Scientist: The target is a tail protein from Gammaproteobacteria, possibly a single domain of it.

Target sequence: MNQLKALTSYLLERKLVPAEQLHAGAQQLDLQLAWTQTELGLHMGNLRYRALFDLDDYSGHPGRLMALAGSWLEAKDPGRHLFALPAPTLTVKQKVPGSDLLDVSLALEFVEPLYLTEDAAGEIEVFGKTWSFQPHDLWVAEQGDVVVQGSTLP

Starting minibinder: SEELLRKIQNDALTLVHEYVYSPEKFAKGLAELLRYARENGMSDKEAEDFGKLVTRVWIKMVKANQ

In silico complex, binder last:
């Protein structure tokens, strides 16, 4: 889920909230299988998912968040225009009545291709060959596992 | 049909990702995709409009990877 990771990193870079107050995740994962051999590997299919970004105790204007996310989508996710994806939505709730702090949830959909790489040591066997799935170890890092970056034990 | 459109949209997504560094391969791949689309019921007008859309997206993908 490269686009989920990329937008998460962008929002953190903009310092909208401290990192521990931004929660990003995917839901409603739909894999349309294709199983097409290509010069770049085995195109397994396209992953379509709903991304949810929760900002706790957000003190900024909700419009600022939508402007940042919208501009990022235009610059970094042009492939979305090939599909009729739902518009991003923003849900806003006051944390405490009368408070300036908001709990904000940004929801949008992504579609991205998935590939398997031919790998004699891989665990996936199909079409008379062996493949592996390792395109995005950085997604595992965002889910709190061991990372190539030498970061942490989750 | 919805099934045809979904397949073509997904294949187009693959094209703009795979050939971001090769205009020649992109052009060939797009031509093959549009031929497949016409053979399976897409009108010449629909295929032309879709080809223009895919090309615009590919140009943006190229810029995003520079």
């Amino acid at each position: 889920m490269n686009q989920l990771k990329a937008l998460t990193s962008y929002l953190l870079e903009r310092k909208l909230v401290p990192a521990e107050q931004l929660h990003a995740g995917a839901q409603q994962l739909d894999l349309q299988l294709a199983w097409t051999q290509t010069e770049l590997g085995l195109h397994m299919g396209n992953l379509r998912y709903r991304a949810l970004f929760d900002l706790d105790d957000y003190s900024g204007h909700p419009g600022r968040l939508m402007a940042l996310a919208g501009s990022w989508l235009e610059a970094k996710d042009p492939g979305r225009h090939l599909f009729a994806l739902p518009a991003p939505t923003l849900t806003v709730k006051q944390k405490v009545p009368g408070s300036d702090l908001l709990d904000v949830s940004l929801a949008l959909e992504f579609v991205e291709p998935l590939y398997l790489t031919e790998d004699a040591a891989g665990e996936i066997e199909v079409f008379g060959k062996t493949w592996s799935f390792q395109p995005h170890d950085l997604w595992v890092a965002e889910q709190g596992d061991v990372v190539v970056q030498g970061s942490t034990l989750p | 049909s919805e099934e045809l459109l979904r397949k073509i949209q997904n294949d187009a997504l693959t094209l703009v990702h795979e050939y971001v560094y090769s205009p020649e391969k992109f052009a060939k791949g797009l031509a093959e995709l549009l031929r497949y689309a016409r053979e399976n019921g897409m009108s010449d007008k629909e295929a032309e409009d879709f080809g223009k859309l895919v090309t615009r997206v590919w140009i943006k993908m190229v810029k995003a990877n520079q």

Colleague: All structures and outcomes here come from a prediction model, and real binding may differ.

Scientist: The first trial is Glu18Ala/Lys60Asn/Met61Leu. The binder's Glu18 lies against the target's Thr38 and Leu40, Lys60 forms a salt bridge with the target's Glu74, and Lys60 and Met61 both touch its Pro78. Does this help, hurt or do neither?

Colleague: It hurts predicted binding. Ala18 no longer reaches Leu40, and neutral Asn60 loses the salt bridge, while Leu61 still touches Pro78. Either loss could matter, but the mutations come together, so neither can be singled out.

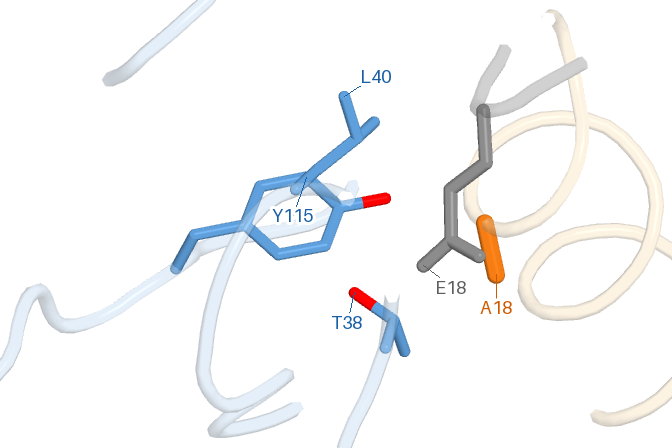
Glu18Ala near Thr38, Leu40 and Tyr115, with the old side chain gray, the new one orange and target residues blue. Only one of the repeated predictions is pictured each time, with dashes for its possible hydrogen bonds; the discussion ignores those that don't recur across predictions.

Scientist: The binder's Leu13 sits among the target's Gly79, Leu82, Phe83, Val111, Glu112 and Pro113. What consequence does Leu13Ala have?

Colleague: Predicted binding becomes far weaker, and the binder cannot be placed reliably. A methyl group probably leaves this largely hydrophobic patch unfilled.

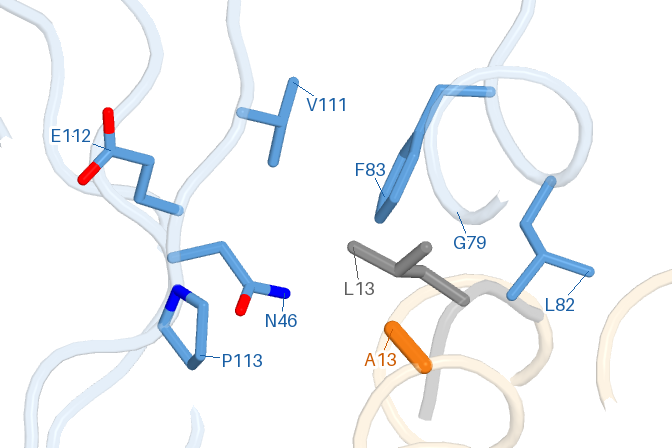
Leu13Ala with the target's Leu82, Phe83, Val111 and Pro113.

Scientist: Leu53, in the binder's third helix, rests on the target's Leu82. Would Leu53Ile make a poorer binder?

Colleague: Yes, a poorer one in the prediction, with an uncertain pose. Isoleucine is just as large but branches nearer the backbone, so shape may matter here.

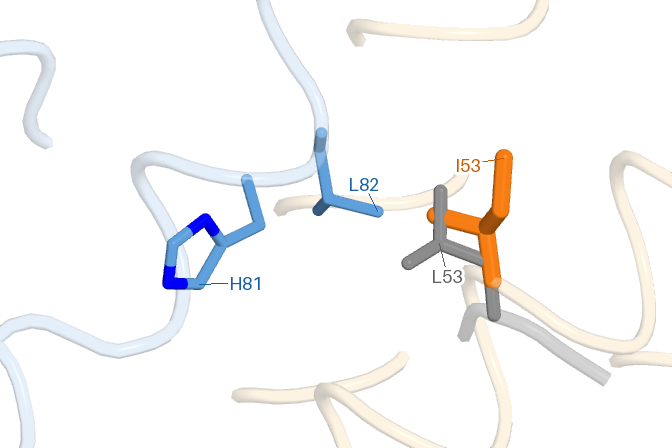
Leu53Ile beside the target's His81 and Leu82.

Scientist: The binder's His17 lies on the target's Pro113. How do you rate His17Tyr?

Colleague: It is predicted to help, giving the best design so far. Tyr17 keeps that contact, and the binder's Leu13 now reaches the target's Asn46. A larger aromatic face plausibly suits the proline ring.

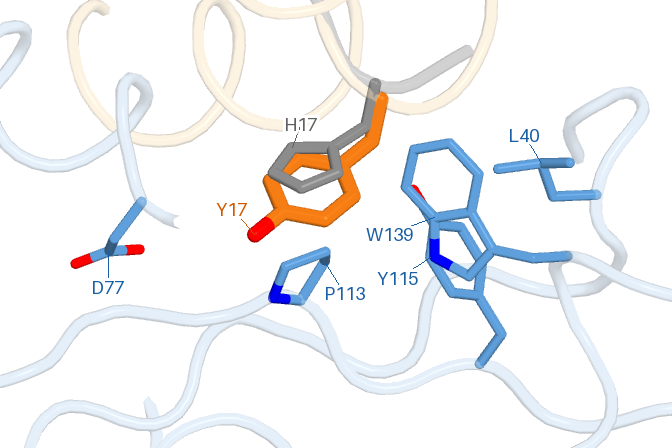
His17Tyr with the target's Pro113, Tyr115 and Trp139.

Scientist: The binder's Asn10 hydrogen bonds to the target's Gln32 and Asn46, and also to Asn46 through its backbone. What does Asn10Val do?

Colleague: Modelled binding becomes far weaker. Val10 touches Asn46 but makes none of those bonds, and the binder's Arg6 loses its packing against Gln32. Valine, nonpolar and awkward in helices, may disturb the local fit, including the backbone bond.

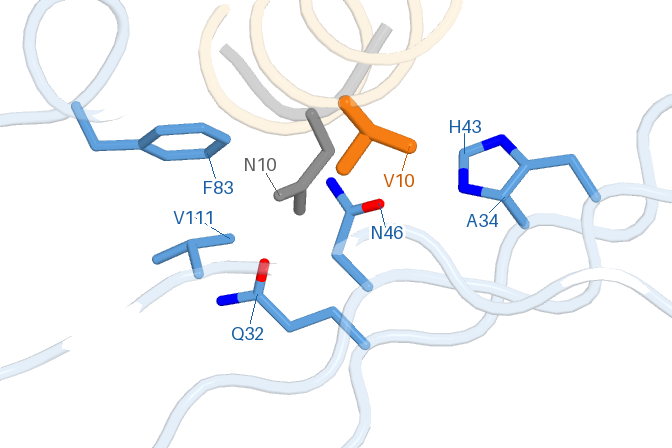
Asn10Val near the target's Gln32 and Asn46.

Scientist: In the best design so far, Arg6 forms a salt bridge with the target's Asp30 and a hydrogen bond with Gln32. Would Arg6His make it poorer?

Colleague: No, it is expected to bind about as well, and Arg6 stays. His6 only grazes Gln32, so those bonds seem to contribute little.

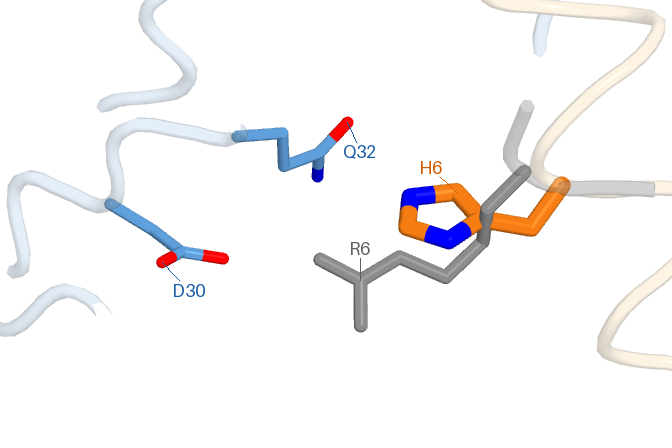
Arg6His beside the target's Asp30 and Gln32.

Scientist: The binder's Val54 touches the target's Leu82. Is Val54Ser helpful, harmful or neutral?

Colleague: Helpful in the prediction, and it is carried forward. Ser54 makes only faint contact with Leu82, so the contacts don't explain the gain.

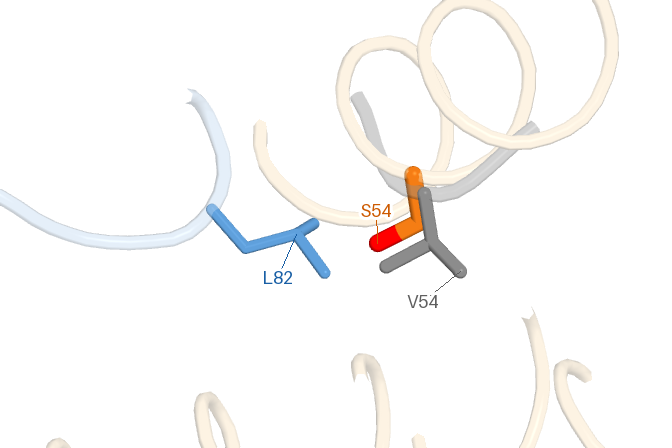
Val54Ser beside the target's Leu82.

Scientist: The binder's Leu53 now touches both His81 and Leu82 on the target. What follows from Leu53Phe?

Colleague: Far weaker predicted binding. Phe53 keeps His81 but loses Leu82, and the binder's Val57 comes off the target's Pro78. The rigid ring may displace the helix. As with isoleucine, being hydrophobic seems insufficient.

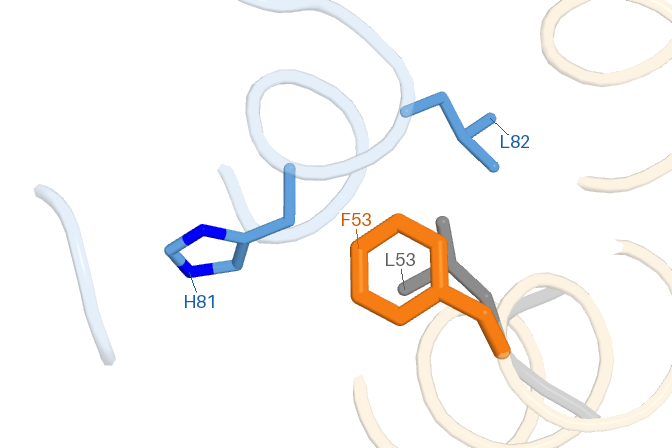
Leu53Phe with the target's His81 and Leu82.

Scientist: The binder's Lys63 has no lasting contact with the target. Would Lys63Glu weaken binding?

Colleague: No, the prediction is about the same, and Lys63 stays. Glu63 makes no lasting contact either, which probably explains why reversing the charge matters so little.

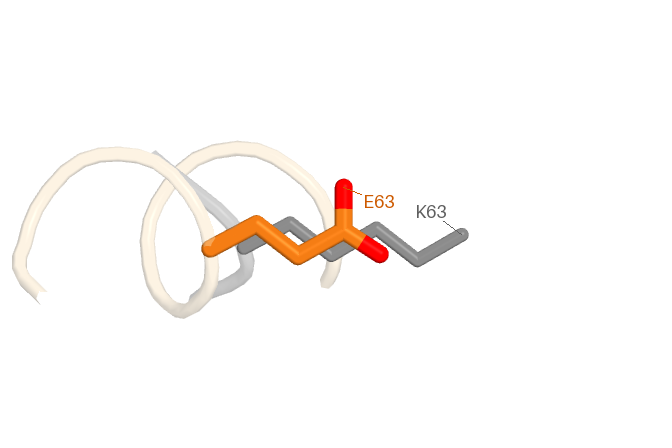
Lys63Glu, with no target residue close enough to draw.

Scientist: Consider Asn10Glu/Thr14Val/Arg56Lys. The binder's Asn10 bonds to the target's Gln32 and Asn46 and touches Phe83, Thr14 hydrogen bonds to its His43, and Arg56 has no stable contact. Your rating?

Colleague: The set helps predicted binding, and all three carry forward. Glu10 gives up the side-chain bonds but keeps the backbone bond to Asn46 and the Phe83 contact. Val14 rests on His43, Lys56 stays clear, and the binder's Leu13 picks up the target's Pro113. No mutation can be credited alone, but the lost hydrogen bonds appear dispensable. Valine's problem at position 10 may therefore be its shape or the missing backbone bond.

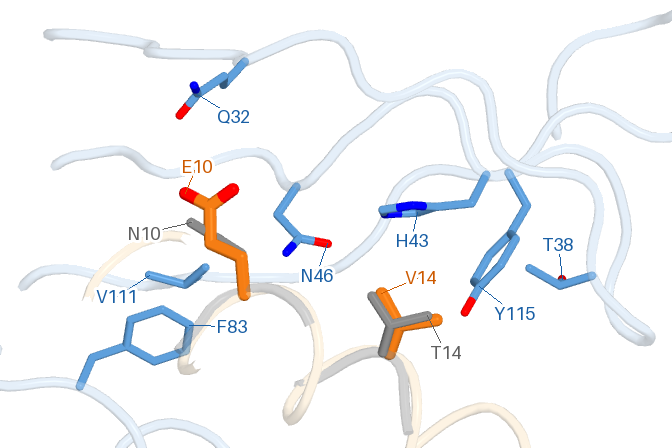
Asn10Glu and Thr14Val with the target's Gln32, His43, Asn46 and Phe83.

Scientist: The binder's Ala64 brushes the target's Ala75 and Lys76. What effect does Ala64Tyr have?

Colleague: Binding is expected to weaken. Tyr64 only skims Ala75, so its bulk adds no packing and may be hard to accommodate.

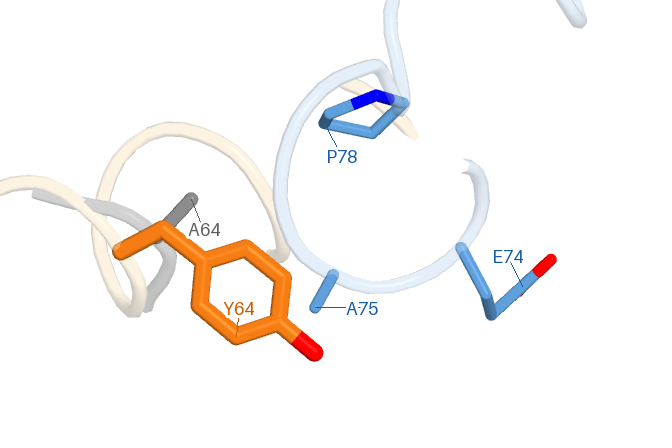
Ala64Tyr near the target's Glu74, Ala75 and Pro78.

Scientist: The binder's Tyr17 rests on the target's Pro113. Would Tyr17Arg give a poorer binder?

Colleague: Yes, far poorer in the model. Arg17 still touches Pro113. The binder's Leu13 loses the target's Asn46, while Glu10 gains packing there and Arg6 on Gln32. Those shifts don't clearly explain it, but a flexible, charged chain probably covers proline less well than a ring.

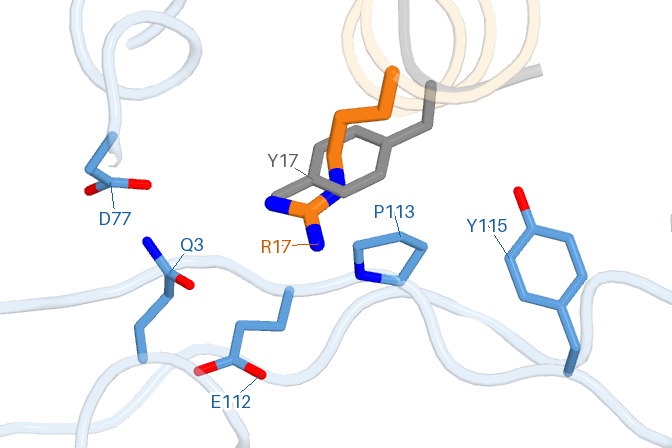
Tyr17Arg with the target's Glu112, Pro113 and Tyr115.

Scientist: Take Ile8Val/Val14Gln/Ser22Asn/Phe50Trp. The binder's Val14 touches the target's His43 and Phe50 its Leu82, while Ile8 and Ser22 make no regular contact. Help, harm or neither?

Colleague: It is predicted to help, and becomes the best design so far. Gln14 lies against the target's Thr38 and His43 and hydrogen bonds to Tyr115. Trp50 stays on Leu82, Val8 and Asn22 remain clear, and the binder's Leu13 loses Glu112 and Pro113. Glutamine's reach and polar tip are a plausible explanation, though this trial doesn't isolate them.

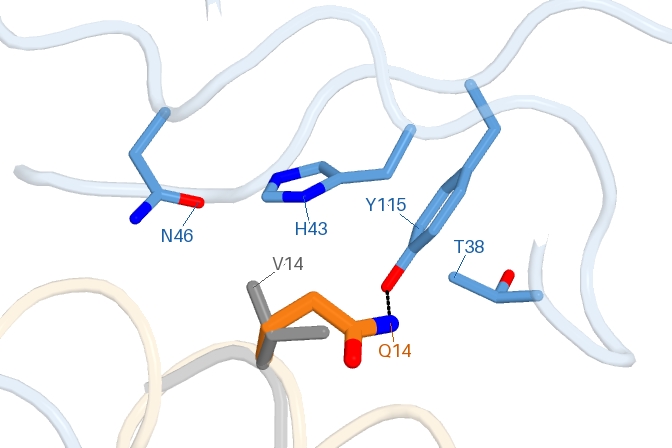
Val14Gln with the target's Thr38, His43 and Tyr115.

Scientist: What comes of Leu13Phe/Leu53Arg/Lys60Pro/Ala64Arg? The binder's Leu13 occupies the hydrophobic patch, and Leu53 touches the target's Leu82. Lys60 pairs with the target's Glu74, and Ala64 now rests on its Lys76, with a backbone hydrogen bond.

Colleague: Predicted binding becomes far weaker, with no dependable pose. Phe13 may crowd the patch, Arg53 brings charge to a nonpolar contact, Pro60 cannot form the salt bridge and may break the helix, and Arg64 could repel Lys76. Their effects can't be separated.

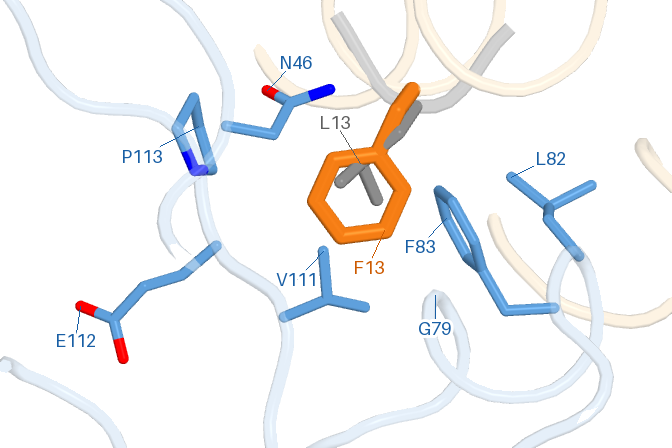
Leu13Phe laid onto the earlier design's pose, with the target's Leu82, Phe83 and Val111.

Scientist: Suppose Arg6Met/Gln9Arg/Leu13Tyr/Tyr17Phe were present. The binder's Arg6 grazes the target's Gln32, and Gln9 bonds to the backbone of its Leu82 and touches Phe83. Leu13 fills the patch, and Tyr17 covers Pro113. Would the binder be poorer?

Colleague: Yes, far poorer by prediction, despite new contacts. Tyr13 bonds to the backbone of the target's Val111, and Phe17 also reaches its Leu40, Tyr115 and Trp139. Met6 and Arg9 keep their predecessors' contacts. However, the binder's Glu10 loses its backbone bond to Asn46, Ala12 leaves Leu82, and Gln14 leaves Thr38 while bonding to His43. Perhaps the bulk at position 13 shifts the helix, though any of these mutations could contribute.

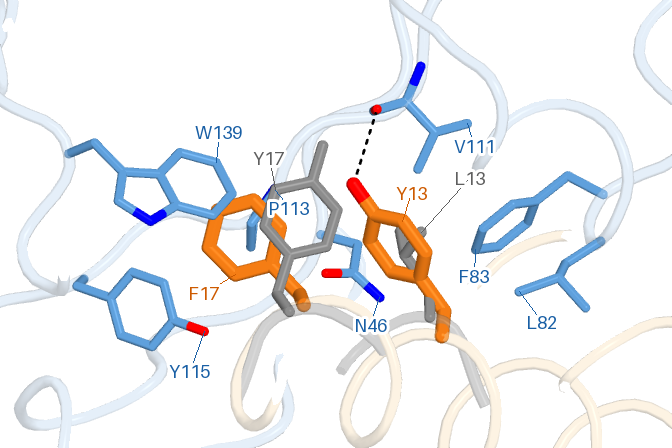
Leu13Tyr and Tyr17Phe with the target's Phe83, Val111, Pro113 and Trp139.

Scientist: How do you rate Glu10Asn/Gln14His/Ser54Val/Ala64Ser? The binder's Glu10 has its backbone bond to the target's Asn46 and touches Phe83, Gln14 bonds to Tyr115, Ser54 grazes Leu82, and Ala64 holds Lys76.

Colleague: It hurts predicted binding greatly. Asn10 bonds to Asn46 but lacks the backbone bond and the Phe83 contact. His14 keeps the Tyr115 bond, Val54 hardly meets Leu82, and Ser64 loses its hold on Lys76. The lost backbone bonds may matter, as may undoing Val54Ser, but no cause is isolated.

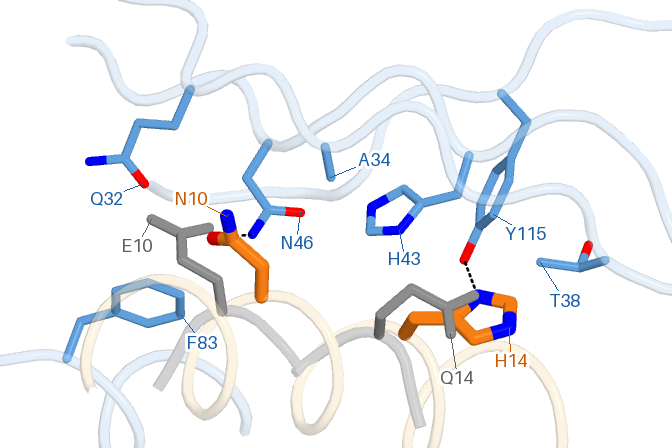
Gln14His and Glu10Asn with the target's His43, Asn46, Phe83 and Tyr115.

Scientist: Which design is best overall?

Colleague: The one carrying Ile8Val/Asn10Glu/Thr14Gln/His17Tyr/Ser22Asn/Phe50Trp/Val54Ser/Arg56Lys. It is predicted to bind far better than the start, with a confidently modelled interface.

Final sequence: SEELLRKVQEDALQLVYEYVYNPEKFAKGLAELLRYARENGMSDKEAEDWGKLSTKVWIKMVKANQ

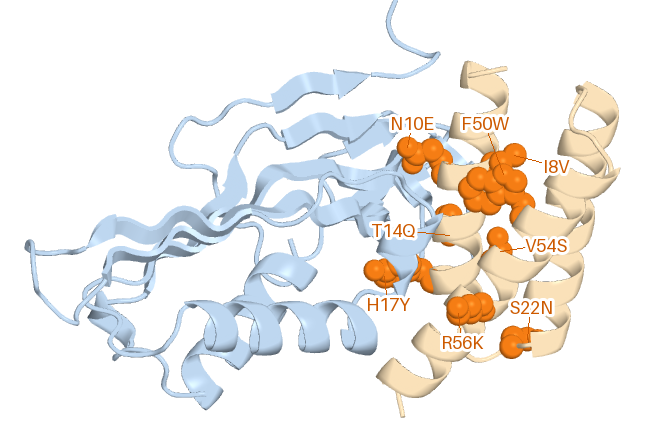
The final complex, with the target pale blue, the binder pale orange and side chains that differ from the start as orange spheres.

Scientist: What does this target want from a binder?

Colleague: The predictions favor leucine at binder position 13, against the target's Leu82, Phe83 and Val111, leucine at 53 on Leu82, and an aromatic ring such as tyrosine at 17 over Pro113. They also favor serine at 54, for unclear reasons, and small alanine at 64. With less certainty, they support glutamate at 10 with its backbone bond to the target's Asn46, glutamine at 14 reaching Tyr115, and lysine at 60 paired with Glu74.

They argue against alanine at 13, isoleucine or phenylalanine at 53, valine at 10, arginine at 17 and tyrosine at 64. Large rings at 13 are suspect, though seen only in combinations. Positions 6 and 63 appear tolerant, and extra contacts alone don't ensure better predicted binding.